Nanobody variants against UPF0235 protein JZK55_21320

The target was UPF0235 protein JZK55_21320 from Nitrospirota.

Target sequence: MDLPHIKVKDGIIIQVKVTPRSSKREIAGVEGNIIRIKLTAPPVGGAANEQLIELLSKTLSIKKGNIEIVKGDSSRCKIIKIKGLSEEVLKMRIL

Starting nanobody, numbered sequentially along the chain: QVQLVETGGGLVQPGGSLRLSCTASGFTFSDFGMRWVRQAPGKGLEWLSGISKNGNTRTYADSVKGRFTISRDNAKNTLYLQMNSLQPDDTAVYFCAARRLYNFDSGIPQPPQEYWGQGTQVTVSS

Computed backbone of the complex, before any changes:
């Protein structure tokens, strides 16, 4: 199953579904066109969002400032734009 | 001691098929994403394919998509690459690699862990 994403002019848009309060932080798999991500943080106070951005930043070697939650700040289902990320680098690094 | 050992390389005619295996020891295989990378004579490293630690997500470089299939068997600590429709440009040394990204769960943040095999030669020639 290919990794779901949408190419845009200056980066990549992905859809994620976050599972908070997990035993570890990880990219857990793909269900339909949504990337499942497990986080250890609770789903309150923006802690999960901060952990999500850090996980993506380190996994993809992209500065946190280039990672934006475009939709779903308070939702487990999020749309995330990642500037400066190519499809090739996403495929190479996300797993 | 950490070890990744590739097998299944060899000589094959154009249009032929090979199946590579990579057997892991000395680390918890199911905690690592796995990947295949090749190096053609006189060329740099070319990433080919990756697979998630549970095997549910697979990615491919455009150059091999539709011809190569990555898979893993965590019970056997083994990674596979099925290569079909091989052409002379596929001639290379093929490496498997294991990667576990940043780990916060151990109490002390750890740098990414990456292990490499020694490679197996694949030669596609008539």
């Amino acid at each position: 199953m290919d990794l779901p994403h949408i190419k845009v002019k200056d980066g990549i848009i992905i859809q994620v579904k976050v599972t908070p309060r997990s035993s570890k932080r990880e990219i857990a798999g793909v269900e339909g066109n949504i990337i499942r991500i497990k986080l250890t943080a609770p789903p309150v106070g923006g802690a999960a969002n901060e952990q999500l951005i850090e996980l993506l930043s380190k996994t993809l070697s992209i500065k946190k400032g280039n990672i934006e939650i475009v939709k779903g700040d308070s939702s487990r289902c999020k749309i995330i734009k990642i500037k400066g990320l190519s499809e090739e680098v996403l495929k190479m690094r996300i797993l | 001691q950490v070890q990744l050992v590739e097998t299944g390389g060899g000589l094959v005619q154009p249009g032929g098929s090979l199946r590579l295996s990579c057997t892991a020891s000395g680390f918890t295989f199911s905690d690592f994403g796995m990947r295949w990378v090749r190096q053609a004579p006189g060329k740099g490293l070319e990433w080919l394919s990756g697979i998630s630690k549970n095997g549910n997500t697979r990615t491919y470089a455009d150059s091999v998509k539709g011809r190569f299939t990555i898979s893993r068997d965590n019970a056997k600590n083994t990674l596979y690459l099925q290569m079909n429709s091989l052409q002379p440009d596929d001639t290379a040394v093929y490496f498997c690699a294991a990667r576990r990204l940043y780990n916060f769960d151990s109490g002390i943040p750890q740098p990414p862990q990456e292990y490499w095999g020694q490679g197996t030669q694949v030669t596609v020639s008539s």

All structures, and all judgments that a mutation strengthened, weakened or maintained binding, were computed rather than measured.

1. F104V, in CDR3, left predicted affinity about where it was. The phenylalanine had rested against target R25 and K58. The valine variant could not be placed reliably on the target, so its contacts offered no explanation. The starting sequence remained the working design.

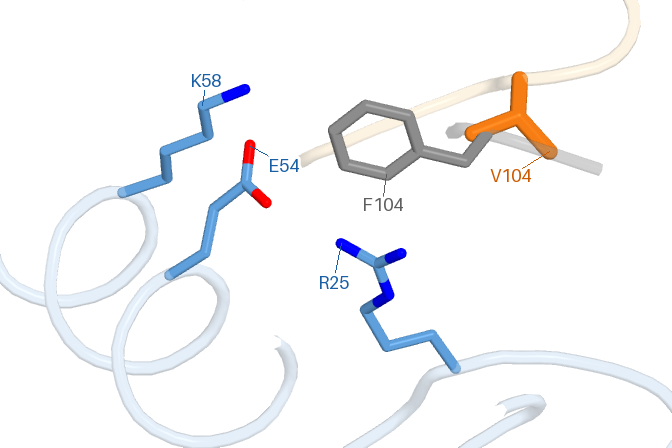
F104V laid onto the earlier pose near target R25, E54 and K58, with the old side chain gray, the new one orange and target residues blue. Here and below, any dashes link polar atoms that lie close in one sampled model; the text follows the consensus of the predictions, so the two can differ.

2. G50L, in CDR2, was predicted to bind more weakly. The glycine had only grazed target L95, and the leucine variant had no dependable binding geometry. There may have been too little room for a bulky side chain beside the target's last residue. G50 was kept.

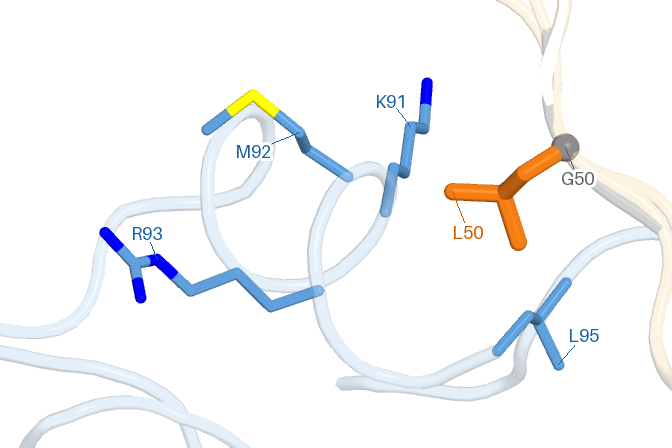
G50L laid onto the earlier pose, with target K91, M92, R93 and L95.

3. N103Q, in CDR3, outperformed the working design in silico. The asparagine had made no consistent target contact, whereas glutamine, one methylene longer, hydrogen-bonded to target K24 and lay against E26. Next door, binder F104 gained a backbone-to-backbone hydrogen bond with target R25 and lost its packing against K58. The extra reach may have helped seat the loop along this target strand. Q103 was carried forward.

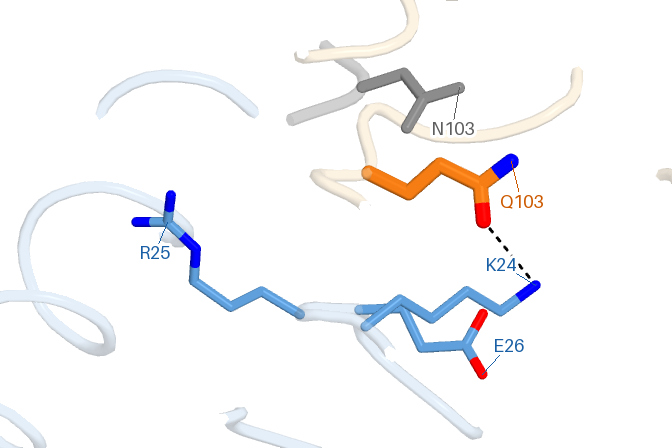
N103Q with target K24, R25 and E26.

4. With the CDR3 mutation R99Q, predicted affinity was far lower. The arginine had hydrogen-bonded to the backbone of target R93, despite lying near that residue's positive charge. Glutamine removed the like-charge pairing, but no convincing complex emerged. The long arginine's hold on the backbone probably outweighed any repulsion, and R99 stayed.

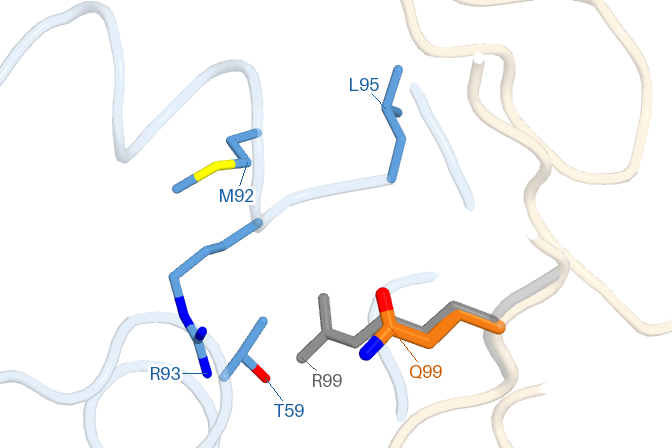
R99Q superimposed on the earlier pose, with target T59, M92, R93 and L95.

5. L101E, also in CDR3, gave a much poorer predicted binder. Leucine had nestled against target I94 and L95, while the placement of the glutamate variant was uncertain. A likely cause was the cost of stripping water from a carboxylate to set it against hydrophobic side chains. The mutation was dropped.

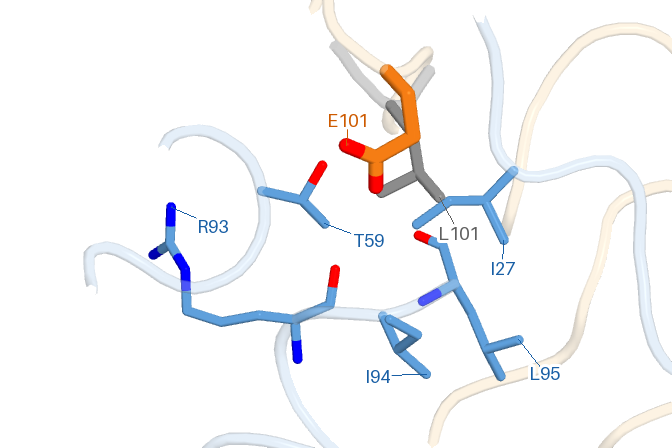
L101E with target I27, T59, R93, I94 and L95.

6. N56G, in CDR2, was computed to be neutral. Asparagine had merely brushed target M1, and glycine made no lasting contact, so the side chain appeared to contribute little. The working design kept N56.

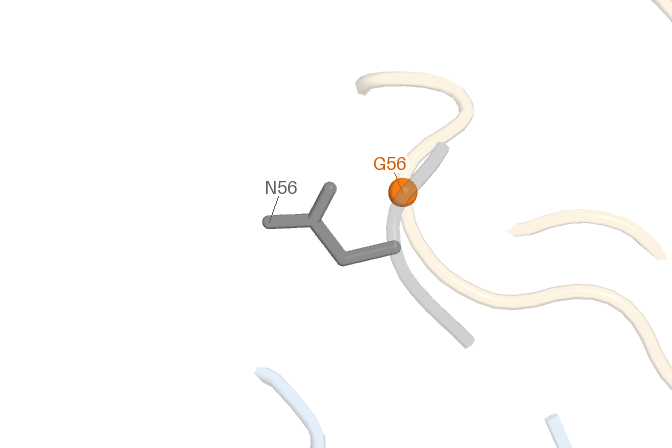
N56G, with no target residue near enough to be drawn.

7. The CDR2 charge reversal R58E made no appreciable difference to predicted affinity. Both residues formed the same backbone-to-backbone hydrogen bond with target M1. That bond required no particular side chain, which plausibly explained the tolerance. The mutation was not adopted.

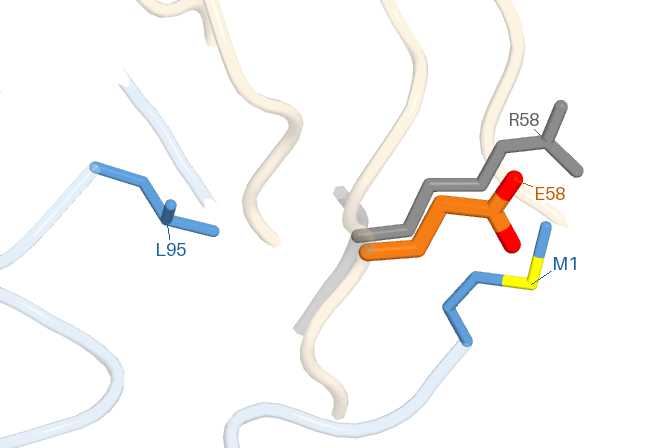
R58E with target M1 and L95.

8. F104V, now made in the presence of binder Q103, was predicted to bind much more tightly. Phenylalanine had packed against target R25 and E54 and shared a main-chain hydrogen bond with R25. Valine preserved both interactions with R25 and gave up the E54 contact, a difference that did not by itself explain the gain. Beta-branched valine favors an extended backbone and may have suited the strand pairing that appeared with Q103. That would also fit its neutral result in design 1, whose parent lacked the pairing. V104 joined the working design.

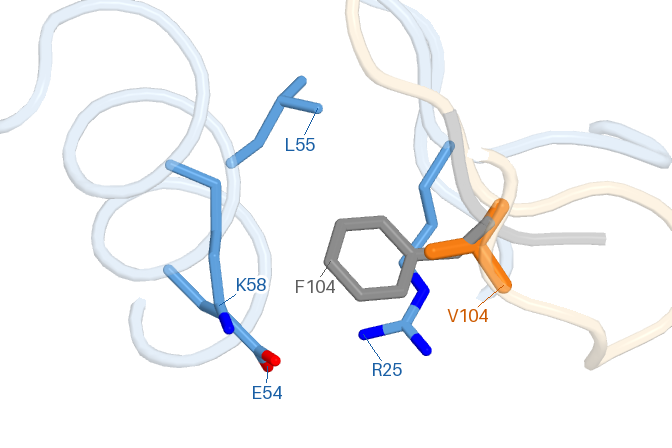
F104V with target R25, E54, L55 and K58.

9. D105A, in CDR3, performed about as well as the working design in silico. Alanine leaned on target K24 just as aspartate had. The aspartate had formed no salt bridge with that lysine, so its charge was probably dispensable. D105 was left in place.

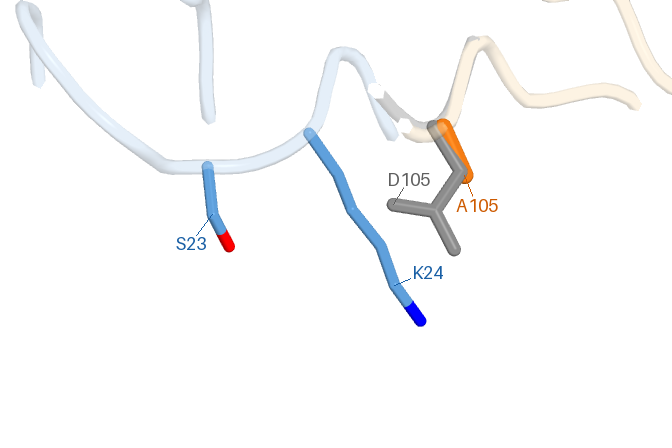
D105A with target S23 and K24.

10. Predicted affinity held steady with Q103S. In the current working design, the glutamine lay against target E26 but no longer showed its hydrogen bond to K24. Serine kept the E26 contact, suggesting that a small neutral residue could serve once binder V104 was present, and that length was not the whole explanation for design 3. Q103 was retained.

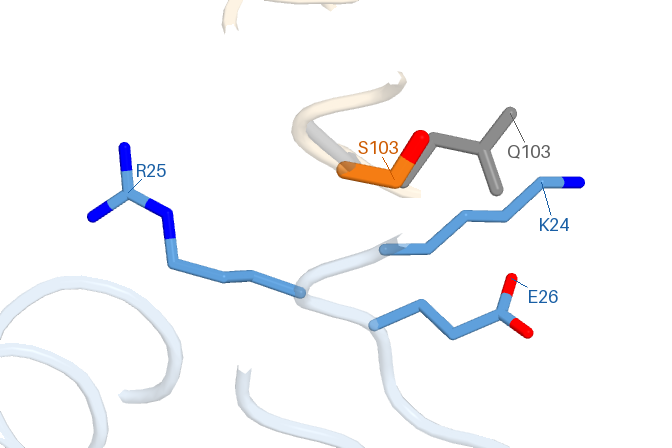
Q103S with target K24, R25 and E26.

11. Q113V, late in CDR3, yielded a comparable predicted binder. Neither residue engaged the target consistently, so this exchange of a polar side chain for a hydrophobic one seemed to fall outside the interface. It was not carried forward.

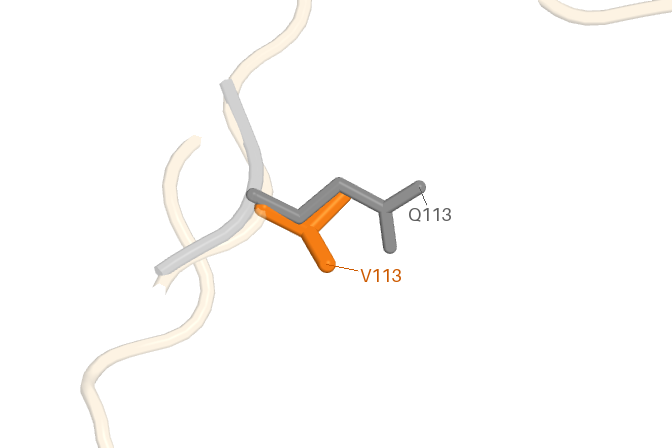
Q113V, with no target residue within drawing range.

12. R58T was predicted to bind about as tightly as the working design. Threonine kept the main-chain pairing with target M1 and added a hydrogen bond to that residue's backbone, while binder T57 gained one to the backbone of target V30. The contacts did not explain why these additions brought no benefit, but as in design 7, the side chain at position 58 appeared to matter little. R58 stayed.

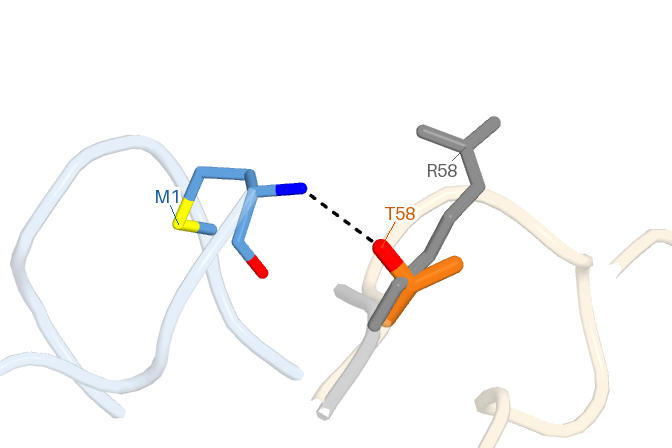
R58T with target M1.

13. Q103D was computed to be strongly unfavorable. In place of glutamine's packing against target E26, aspartate formed a salt bridge with target R25 and a hydrogen bond to its backbone. Meanwhile, binder L101 lost contact with target I94 and L95, and binder Y102 with target L55. Unlike neutral glutamine or serine, the carboxylate may have been repelled by E26 and drawn toward R25, pulling CDR3 off its hydrophobic contacts. The mutation was rejected.

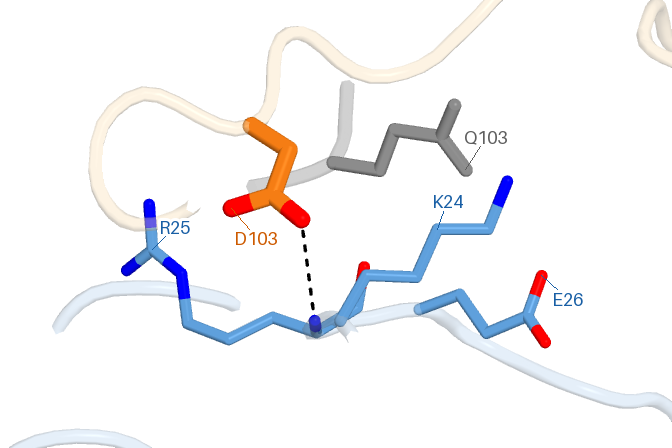
Q103D with target K24, R25 and E26.

14. T57S, in CDR2, produced a better predicted binder. Threonine had sat against target L3, V30 and L95. Serine exchanged the L3 contact for G29, kept the others and hydrogen-bonded to the V30 backbone. Elsewhere, binder D62 gained a salt bridge with target K91, binder K53 came near the like-charged target K24, and binder L101 lost contact with target I94. Removing the methyl group may have let the hydroxyl settle closer to the strand. The hydrogen bond alone was an unlikely cause, since threonine had made it in design 12 without benefit. S57 entered the working design.

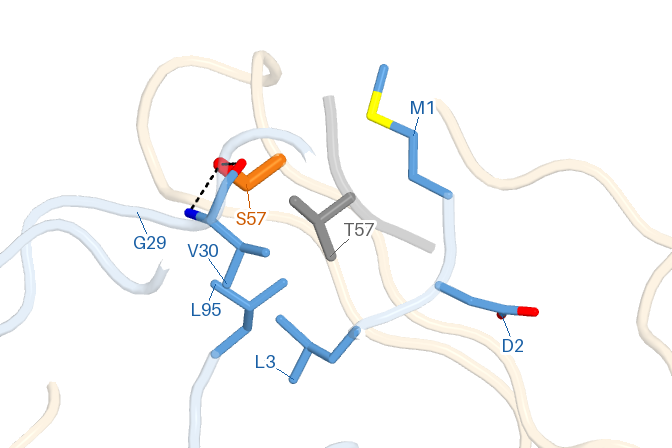
T57S with target L3, G29, V30 and L95 among the surrounding residues.

15. K53I, in CDR2, underperformed by a wide margin in silico. Lysine had formed a salt bridge with target E26 while lying close to the positive target K24. With isoleucine, the nanobody had no well-defined position on the target. The salt bridge was probably worth more than relief from the neighboring charge, and K53 was kept.

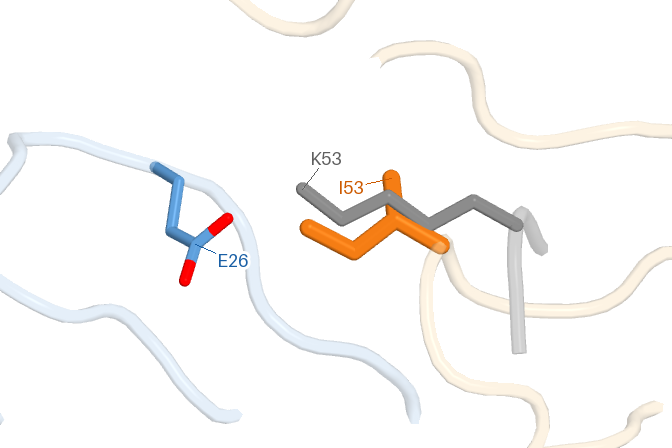
K53I with target E26.

16. D105Q had essentially no effect on predicted affinity. Glutamine rested against target K24, as aspartate and alanine had, which supported the inference that this contact depended little on charge or length. The working design was unchanged.

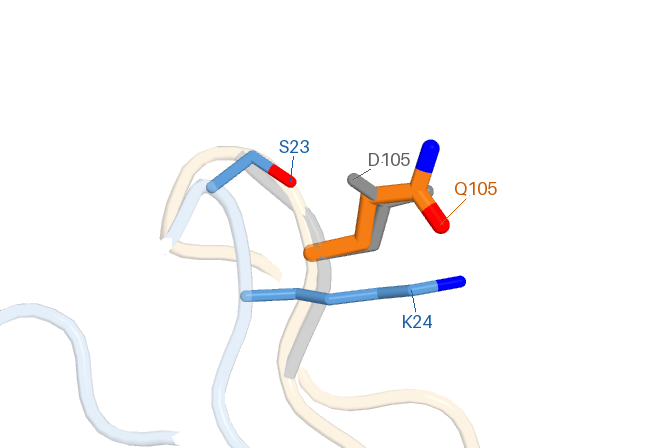
D105Q with target S23 and K24.

The best overall was design 14, which carried T57S, N103Q and F104V. It was predicted to bind far more tightly than the starting nanobody, and its interface was modelled with confidence.

Final sequence: QVQLVETGGGLVQPGGSLRLSCTASGFTFSDFGMRWVRQAPGKGLEWLSGISKNGNSRTYADSVKGRFTISRDNAKNTLYLQMNSLQPDDTAVYFCAARRLYQVDSGIPQPPQEYWGQGTQVTVSS

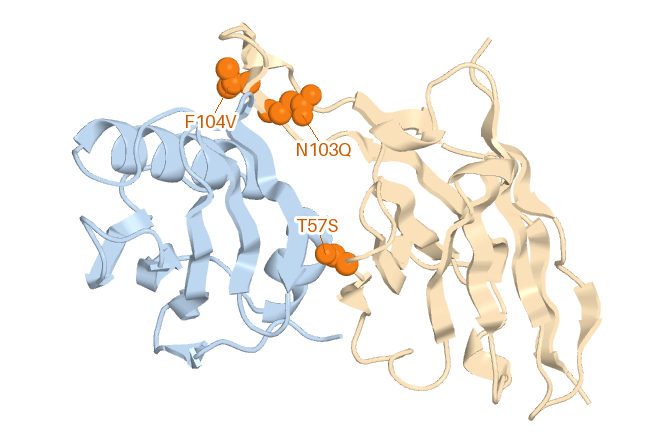
The whole final complex, with the target pale blue, the binder pale orange and the side chains that differ from the start as orange spheres.

The predictions favored a binder that held both the target's K24–V30 stretch and its C-terminal end. Along the first, they favored binder V104 paired by its backbone with target R25, an uncharged glutamine or serine at binder position 103, and a salt bridge from binder K53 to target E26. At binder position 57, serine suited target G29 and V30 better than threonine. At the C-terminal end, they favored hydrophobic binder L101 against target L95 and nearby I27, and arginine over glutamine at binder position 99.

Other contacts in the final model came from positions that were never varied. Binder R35 hydrogen-bonded to the backbone of target M92 and L95, and binder W47, T59, Y60 and D62 gathered around target K91. Binder K65 paired with target D2, and binder Y102 met the target helix at E54, L55 and K58.

Binder positions 56, 58, 105 and 113 tolerated the substitutions tried. The predictions argued against a bulky leucine at 50, a negative charge at 101 or 103, and removing the positive side chain at 53 or 99 merely because a like charge lay nearby. They favored valine at 104 only after N103 had been replaced, so those neighbors are best chosen together.